Interviewer: The target is a membrane protein from Rhodospirillales, possibly just one domain of it: MQWTWDDTKDRRNRAKHGLPLSMGEVGLNDPLAISVPDPHPDGDRWISICAVGGRTVVVVHTWPDDGDREEAVGRIISVRPATSHERKRYEDGG

The starting design is an 87-residue minibinder: QKKKRKSYRQYLLAQLRKLQRRMEKFAEANPEARPAYKAVLSKFKSSDDDEALEELARMLRRMIQAARRGKGPDSLEKFYRWLRRRQ

In silico complex, binder last:
């Protein structure tokens, strides 16, 4: 699975949350990440609660549709700090 | 959702491999956890639908998070009891 993102969205995310979208790629490699569906009109989106460098973050991202390996590229849409409730859910294992 | 995406299944399997590796290291250092870990793997050994894989990942995450909390044998025993009740 490879991850990509829009540079404009990365700039917006840094301005709004103080975090780069590249942090989401690291978080999505966390084996303890908890992913839940977040249905959206332009395709299935997911919300993943992840740990990155001792912080807990929430990553909104897509999953590519079925197909060849080339379609195994997901898109990172936003990254923000987790709330205390979300961090507790992560620490409990879901 | 009637059908799961191929990329989601591949991601889930990759995460399961990482979870399994972490549990193997923990079980090597803590032999008391080996029976529960093997019981979880055996319960899902023949299952390959996405719901079974998701539940396996949840169980492994809960085992690892309980171990990381460092509560010692009582935390592991509570987890073993919870696991047995799901049988």
């Amino acid at each position: 699975m490879q991850w990509t993102w829009d540079d404009t969205k990365d700039r917006r995310n840094r301005a709004k949350h103080g975090l780069p979208l590249s942090m989401g790629e690291v978080g999505l490699n966390d084996p303890l990440a908890i992913s839940v569906p977040d249905p959206h009109p332009d395709g299935d989106r997911w919300i993943s609660i992840c740990a990155v460098g001792g912080r807990t973050v929430v990553v909104v991202h897509t999953w590519p549709d079925d197909g060849d390996r080339e379609e195994a590229v997901g898109r990172i849409i936003s990254v923000r700090p987790a709330t205390s409730h979300e961090r507790k859910r992560y620490e409990d294992g879901g | 959702q009637k059908k799961k995406r191929k990329s989601y299944r591949q991601y889930l399997l990759a995460q399961l491999r990482k979870l399994q590796r972490r549990m193997e290291k923990f079980a090597e250092a803590n032999p008391e956890a080996r029976p529960a870990y093997k019981a979880v793997l055996s319960k899902f050994k023949s299952s390959d639908d996405d719901e079974a894989l998701e539940e396996l990942a949840r169980m492994l995450r809960r085992m690892i998070q309980a171990a990381r909390r460092g509560k010692g044998p009582d935390s592991l025993e509570k987890f073993y009891r919870w696991l047995r009740r799901r049988q």

Where do they meet?

Designer: The binder's first helix runs from the target's W46, W63 and P64 to a loop around P31. Its third helix faces the target's L32, I34 and final residues, Y90 to G94. All structures and outcomes here are computed, with no experiment behind them.

Interviewer: The first trial is R61L. In the binder's third helix, R61 rests against the target's L32, I34 and G93 and hydrogen-bonds to the G93 backbone. What does leucine do?

Designer: Predicted affinity is far lower, and no reliable pose emerges. Leucine suits greasy neighbours, but its side chain cannot make that hydrogen bond, which may be the problem. The starting design remains the running best.

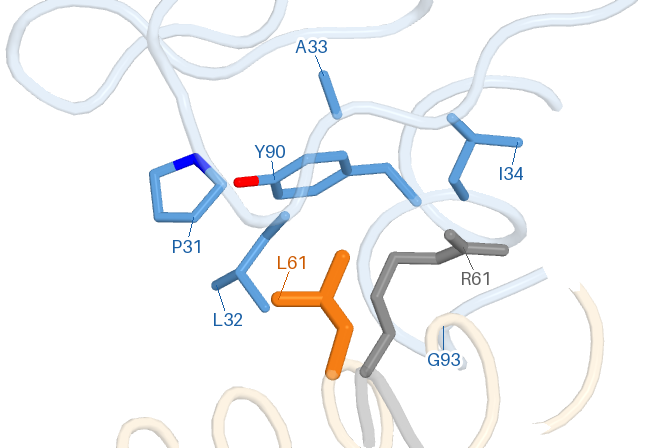
R61L overlaid on the earlier pose near L32, I34 and G93, with the old side chain gray, the new one orange and target residues blue. Here and below, any dashes link polar atoms that lie close in one sampled model; the description keeps to bonds found in a majority of the models.

Interviewer: One turn along, binder Q65 touches the target's E91 and D92 and hydrogen-bonds to its Y90 backbone. What about Q65K?

Designer: The modelled interaction gets weaker. Lysine keeps the bond and the E91 contact, but trades D92 for the target's L32 and G93, while binder R5 stops packing against target D44. Despite the nearby acids, no salt bridge forms to reward the added charge.

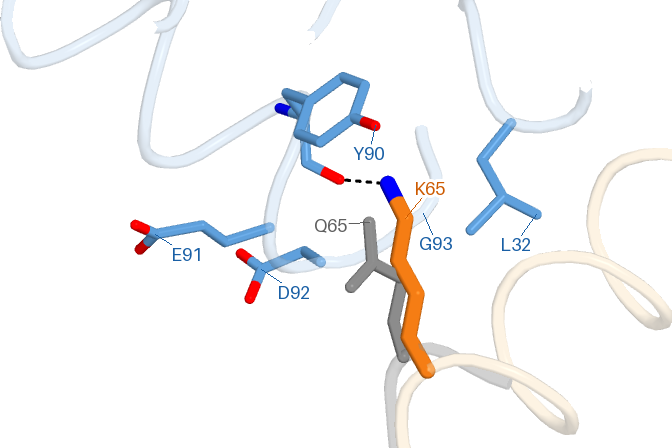
Q65K among target L32, Y90, E91 and D92.

Interviewer: In the first helix, Q15 touches target P31 and hydrogen-bonds to the D30 backbone. How does Q15Y fare?

Designer: It is predicted to diminish binding sharply, leaving no dependable placement. A rigid ring probably cannot fit where the slender amide meets the loop.

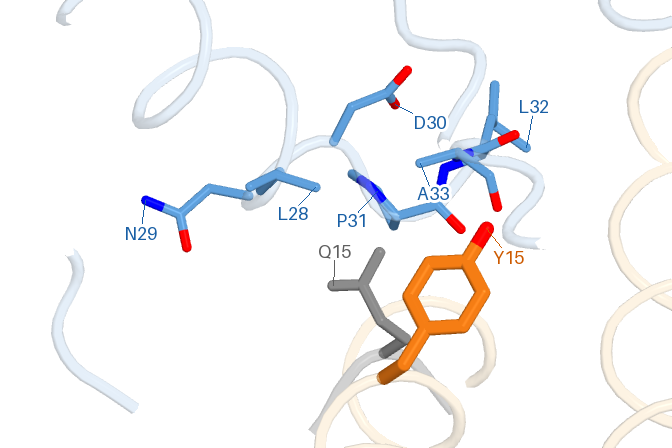
Q15Y overlaid on the earlier pose beside target D30 and P31.

Interviewer: Binder Y11, in the same helix, lies against target W63. And Y11V?

Designer: Predicted affinity is lower. Valine touches the target's W46 and W63, but the binder shifts, and its S7 and Q15 lose their hydrogen bonds to the target backbone. Tyrosine's bulk may help hold the helix in position.

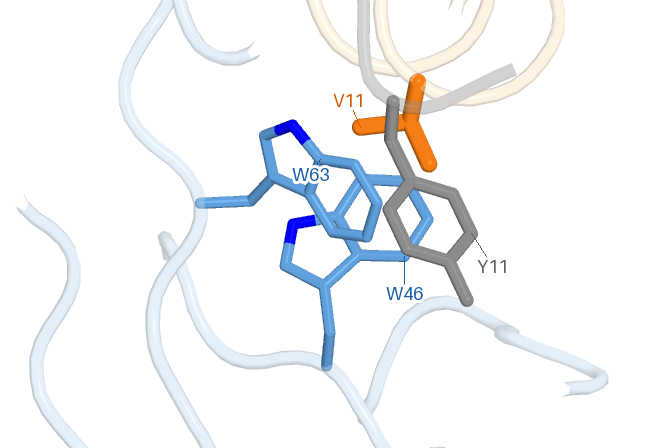
Y11V by target W46 and W63, with the old binder overlaid on the new pose.

Interviewer: L19A trims a first-helix leucine that contacts target P31. What follows?

Designer: The design is much less likely to bind, by the model, which finds no convincing pose. Alanine presumably leaves a gap where leucine covers the proline's nonpolar ring.

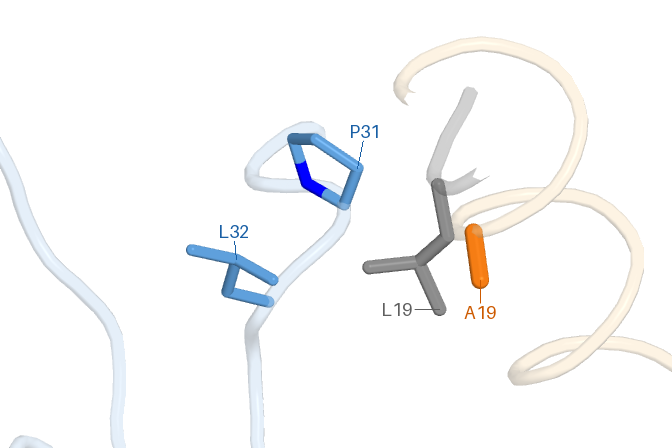
L19A near target P31 and L32.

Interviewer: R61Y puts an aromatic where the binder's arginine meets target L32, I34 and G93. What happens?

Designer: The modelled interaction gets much weaker, with no trustworthy arrangement. Tyrosine can donate a hydrogen bond, but its stiff ring probably cannot follow arginine's path.

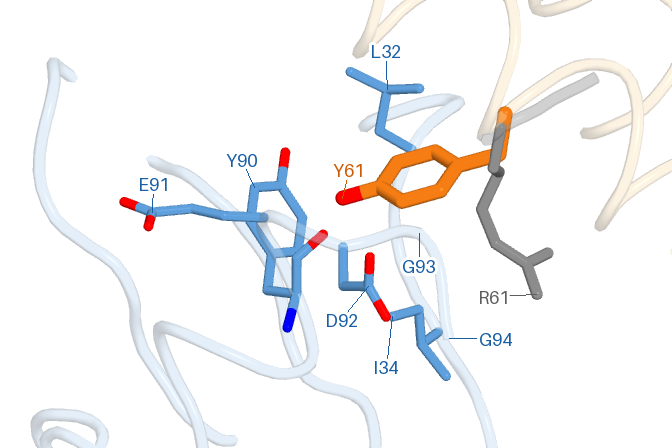
R61Y overlaid on the earlier pose near target L32, I34 and G93.

Interviewer: And R61H, a smaller polar ring in place of the arginine bonded to target G93?

Designer: Predicted affinity falls steeply, and the pose is uncertain. Histidine is shorter and usually neutral, so reach or charge could be lacking.

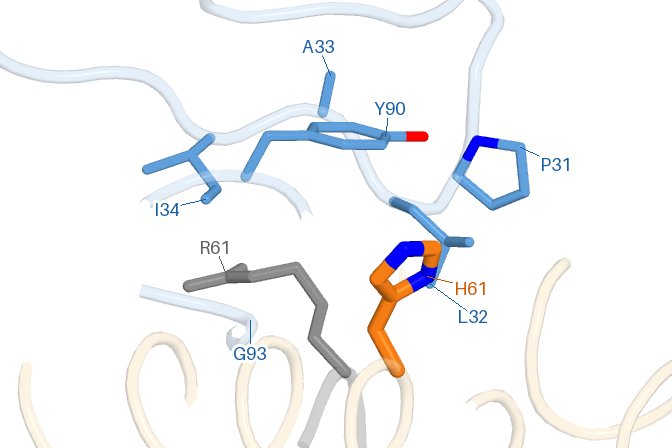
R61H overlaid on the earlier pose near target L32, I34 and G93.

Interviewer: That arginine also leans on the target's nonpolar L32 and I34. How about R61I?

Designer: This is predicted to diminish binding greatly, again without a credible pose. As with leucine, hydrophobicity alone seems insufficient.

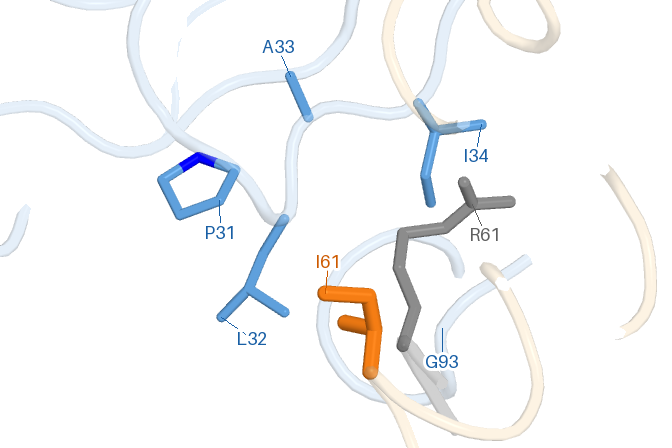
R61I overlaid on the earlier pose near target L32, I34 and G93.

Interviewer: R22, in the binder's first helix, sits against target P31. What does R22I do?

Designer: Predicted affinity is higher, and this becomes the running best. Isoleucine keeps the P31 contact, although binder R5 no longer packs on target D44. The arginine has no salt bridge to lose, and a compact hydrocarbon plausibly suits the proline better.

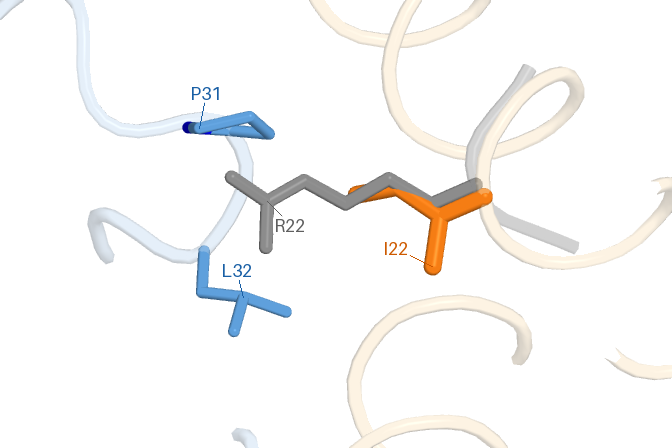
R22I beside target P31 and L32.

Interviewer: With I22 carried forward, take Q65R. The glutamine touches target E91 and D92 and bonds to the Y90 backbone.

Designer: The modelled interaction gets weaker. Arginine keeps the bond and reaches target L32, but loses D92, and the binder shifts. Like lysine, it forms no salt bridge, suggesting that a long cation fits less well than the neutral amide.

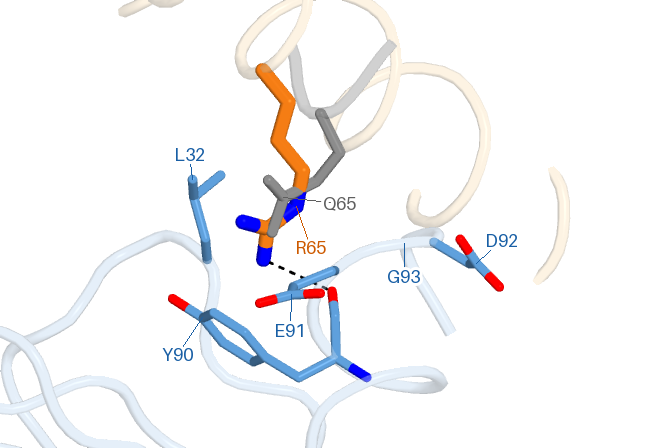
Q65R among target L32, Y90, E91 and D92.

Interviewer: Binder Y8, early in the first helix, contacts target W46 and W63. Y8F removes only its hydroxyl. Does that register?

Designer: Yes, predicted affinity is lower. Phenylalanine keeps W46 but exchanges W63 for target P37. Binder S7, Y11 and K18 lose hydrogen bonds to the target backbone, though Y11 gains one to target S35. The hydroxyl may help position the ring, but the contacts don't show how.

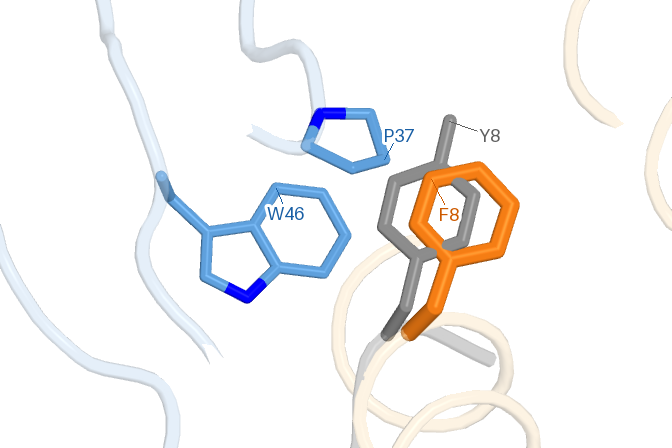
Y8F by target P37 and W46, with the old binder overlaid on the new pose.

Interviewer: In the third helix, R68 lies against target L32. What comes of R68Q?

Designer: By the model, the design is far less likely to bind. Glutamine only grazes L32, and the binder moves, separating its Y8 from target W63. Arginine's long hydrocarbon stem probably provides cover that glutamine cannot.

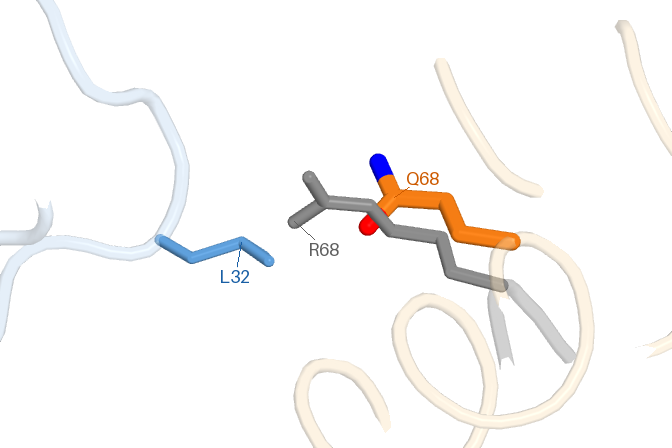
R68Q by target L32, with the old binder overlaid on the new pose.

Interviewer: In the running best, binder Y11 touches target M1 and W63 and hydrogen-bonds to the L28 backbone. What about Y11E?

Designer: It is predicted to diminish binding. Glutamate contacts the target's W46 and W63 but loses the L28 bond, and the pose shifts much as with valine. Since a nonpolar and an acidic replacement both do this, the missing phenol ring is the likely cause.

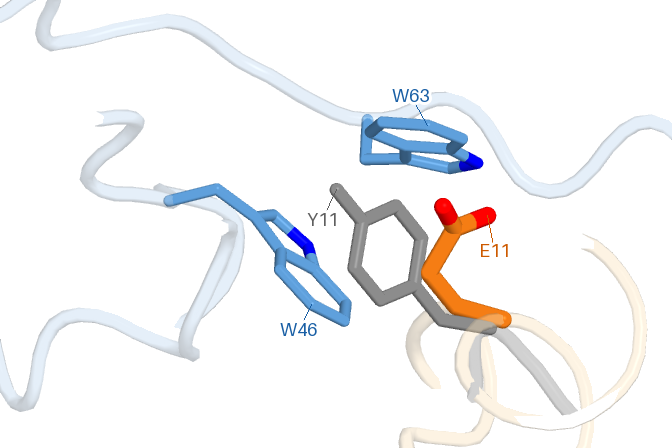
Y11E by target W46 and W63, with the old binder overlaid on the new pose.

Interviewer: R61H returns, now alongside I22. The arginine still meets target L32, I34 and G93. How does it go?

Designer: Predicted affinity is much lower. This time there is a pose, though a shifted one. Histidine touches all three residues and bonds to the target's L32 and Y90 backbones instead of G93, while binder Y8, Y11 and Q15 each lose a contact. Apparently, bonds here help only if their geometry suits the whole interface.

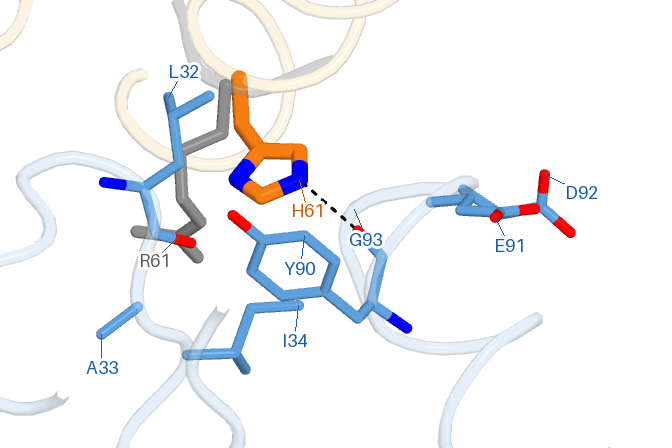
R61H among target L32, I34, Y90 and G93.

Interviewer: And R61Y on this background, replacing the same link to target G93?

Designer: The modelled interaction gets far weaker, and no firm pose appears. Having I22 does not seem to make the ring any easier to accommodate.

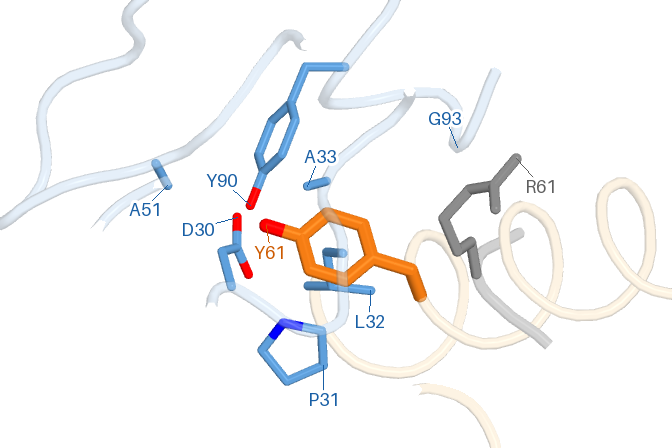
R61Y overlaid on the earlier pose near target L32, Y90 and G93.

Interviewer: What if R61P takes that arginine's place against target L32, I34 and G93?

Designer: Binding is predicted to drop heavily, with no reliable pose. Proline lacks arginine's reach and hydrogen-bond donors, and may also distort the third helix.

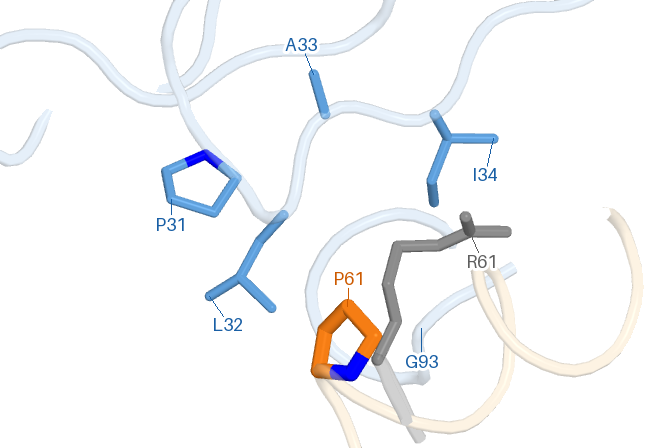
R61P overlaid on the earlier pose near target L32, I34 and G93.

Interviewer: Near the start of the first helix, binder S7 touches target P64 and bonds to its backbone, while its own backbone bonds to target D66. What does S7Y do?

Designer: It is predicted to boost binding, and joins I22 in the running best. Both hydrogen bonds go, but tyrosine lies against the target's P64 and A72, and binder Y11 gains packing on target L28. The broader nonpolar contact probably outweighs the lost bonds.

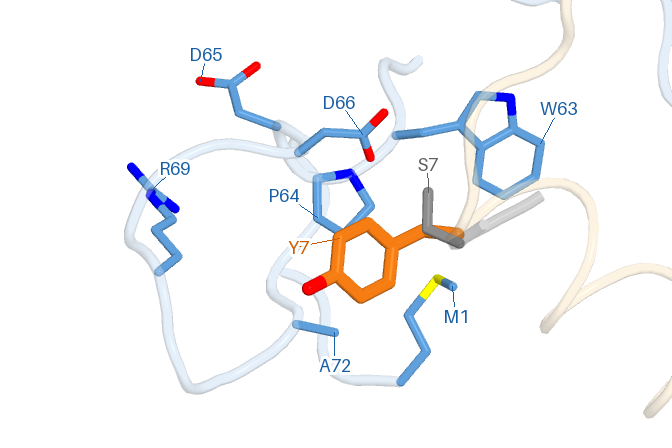
S7Y near target P64, D66 and A72.

Interviewer: Next door, Y8I replaces the binder tyrosine that contacts target W46 and W63. What is the result?

Designer: Predicted affinity is far lower. Isoleucine touches W46 and target P37 but misses W63. The binder shifts, pulling its Y7 off target A72 and its Y11 off target L28. As with phenylalanine, losing W63 accompanies the decline, so tyrosine may seat this end of the helix.

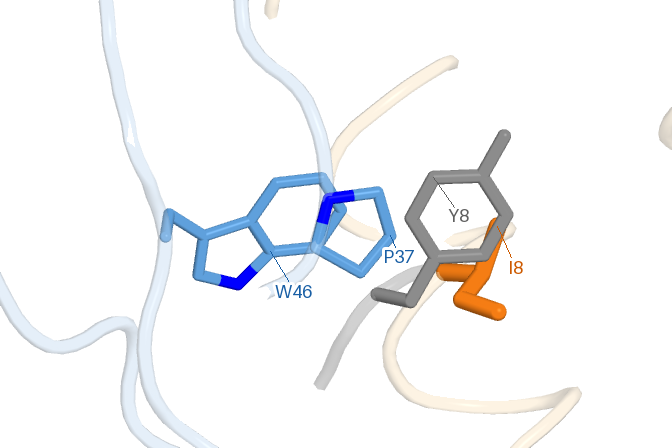
Y8I by target P37 and W46, with the old binder overlaid on the new pose.

Interviewer: Which design comes out best overall?

Designer: S7Y/R22I, with a confidently modelled interface and much higher predicted affinity than the start: QKKKRKYYRQYLLAQLRKLQRIMEKFAEANPEARPAYKAVLSKFKSSDDDEALEELARMLRRMIQAARRGKGPDSLEKFYRWLRRRQ

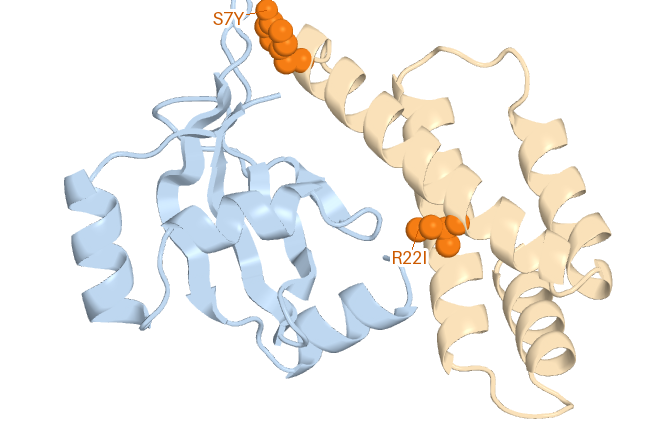
The final complex, with the target pale blue, the binder pale orange and the changed side chains as orange spheres.

Interviewer: So what does this target want from a binder?

Designer: The predictions favor nonpolar cover for its prolines: binder Y7 over target P64 and A72, and binder L19 and I22 against target P31. They favor tyrosine at binder positions 8 and 11, both meeting target W63, and glutamine at 15 and 65, bonding to the target's D30 and Y90 backbones.

On the third helix they favor arginine at 61, where every replacement tried is predicted to cost heavily, and at 68, covering target L32. They disfavor shortening the side chains at 19 or 68, giving up the tyrosines at 8 or 11, putting a bulky ring at 15, and adding positive charge at 65 merely because acids lie nearby.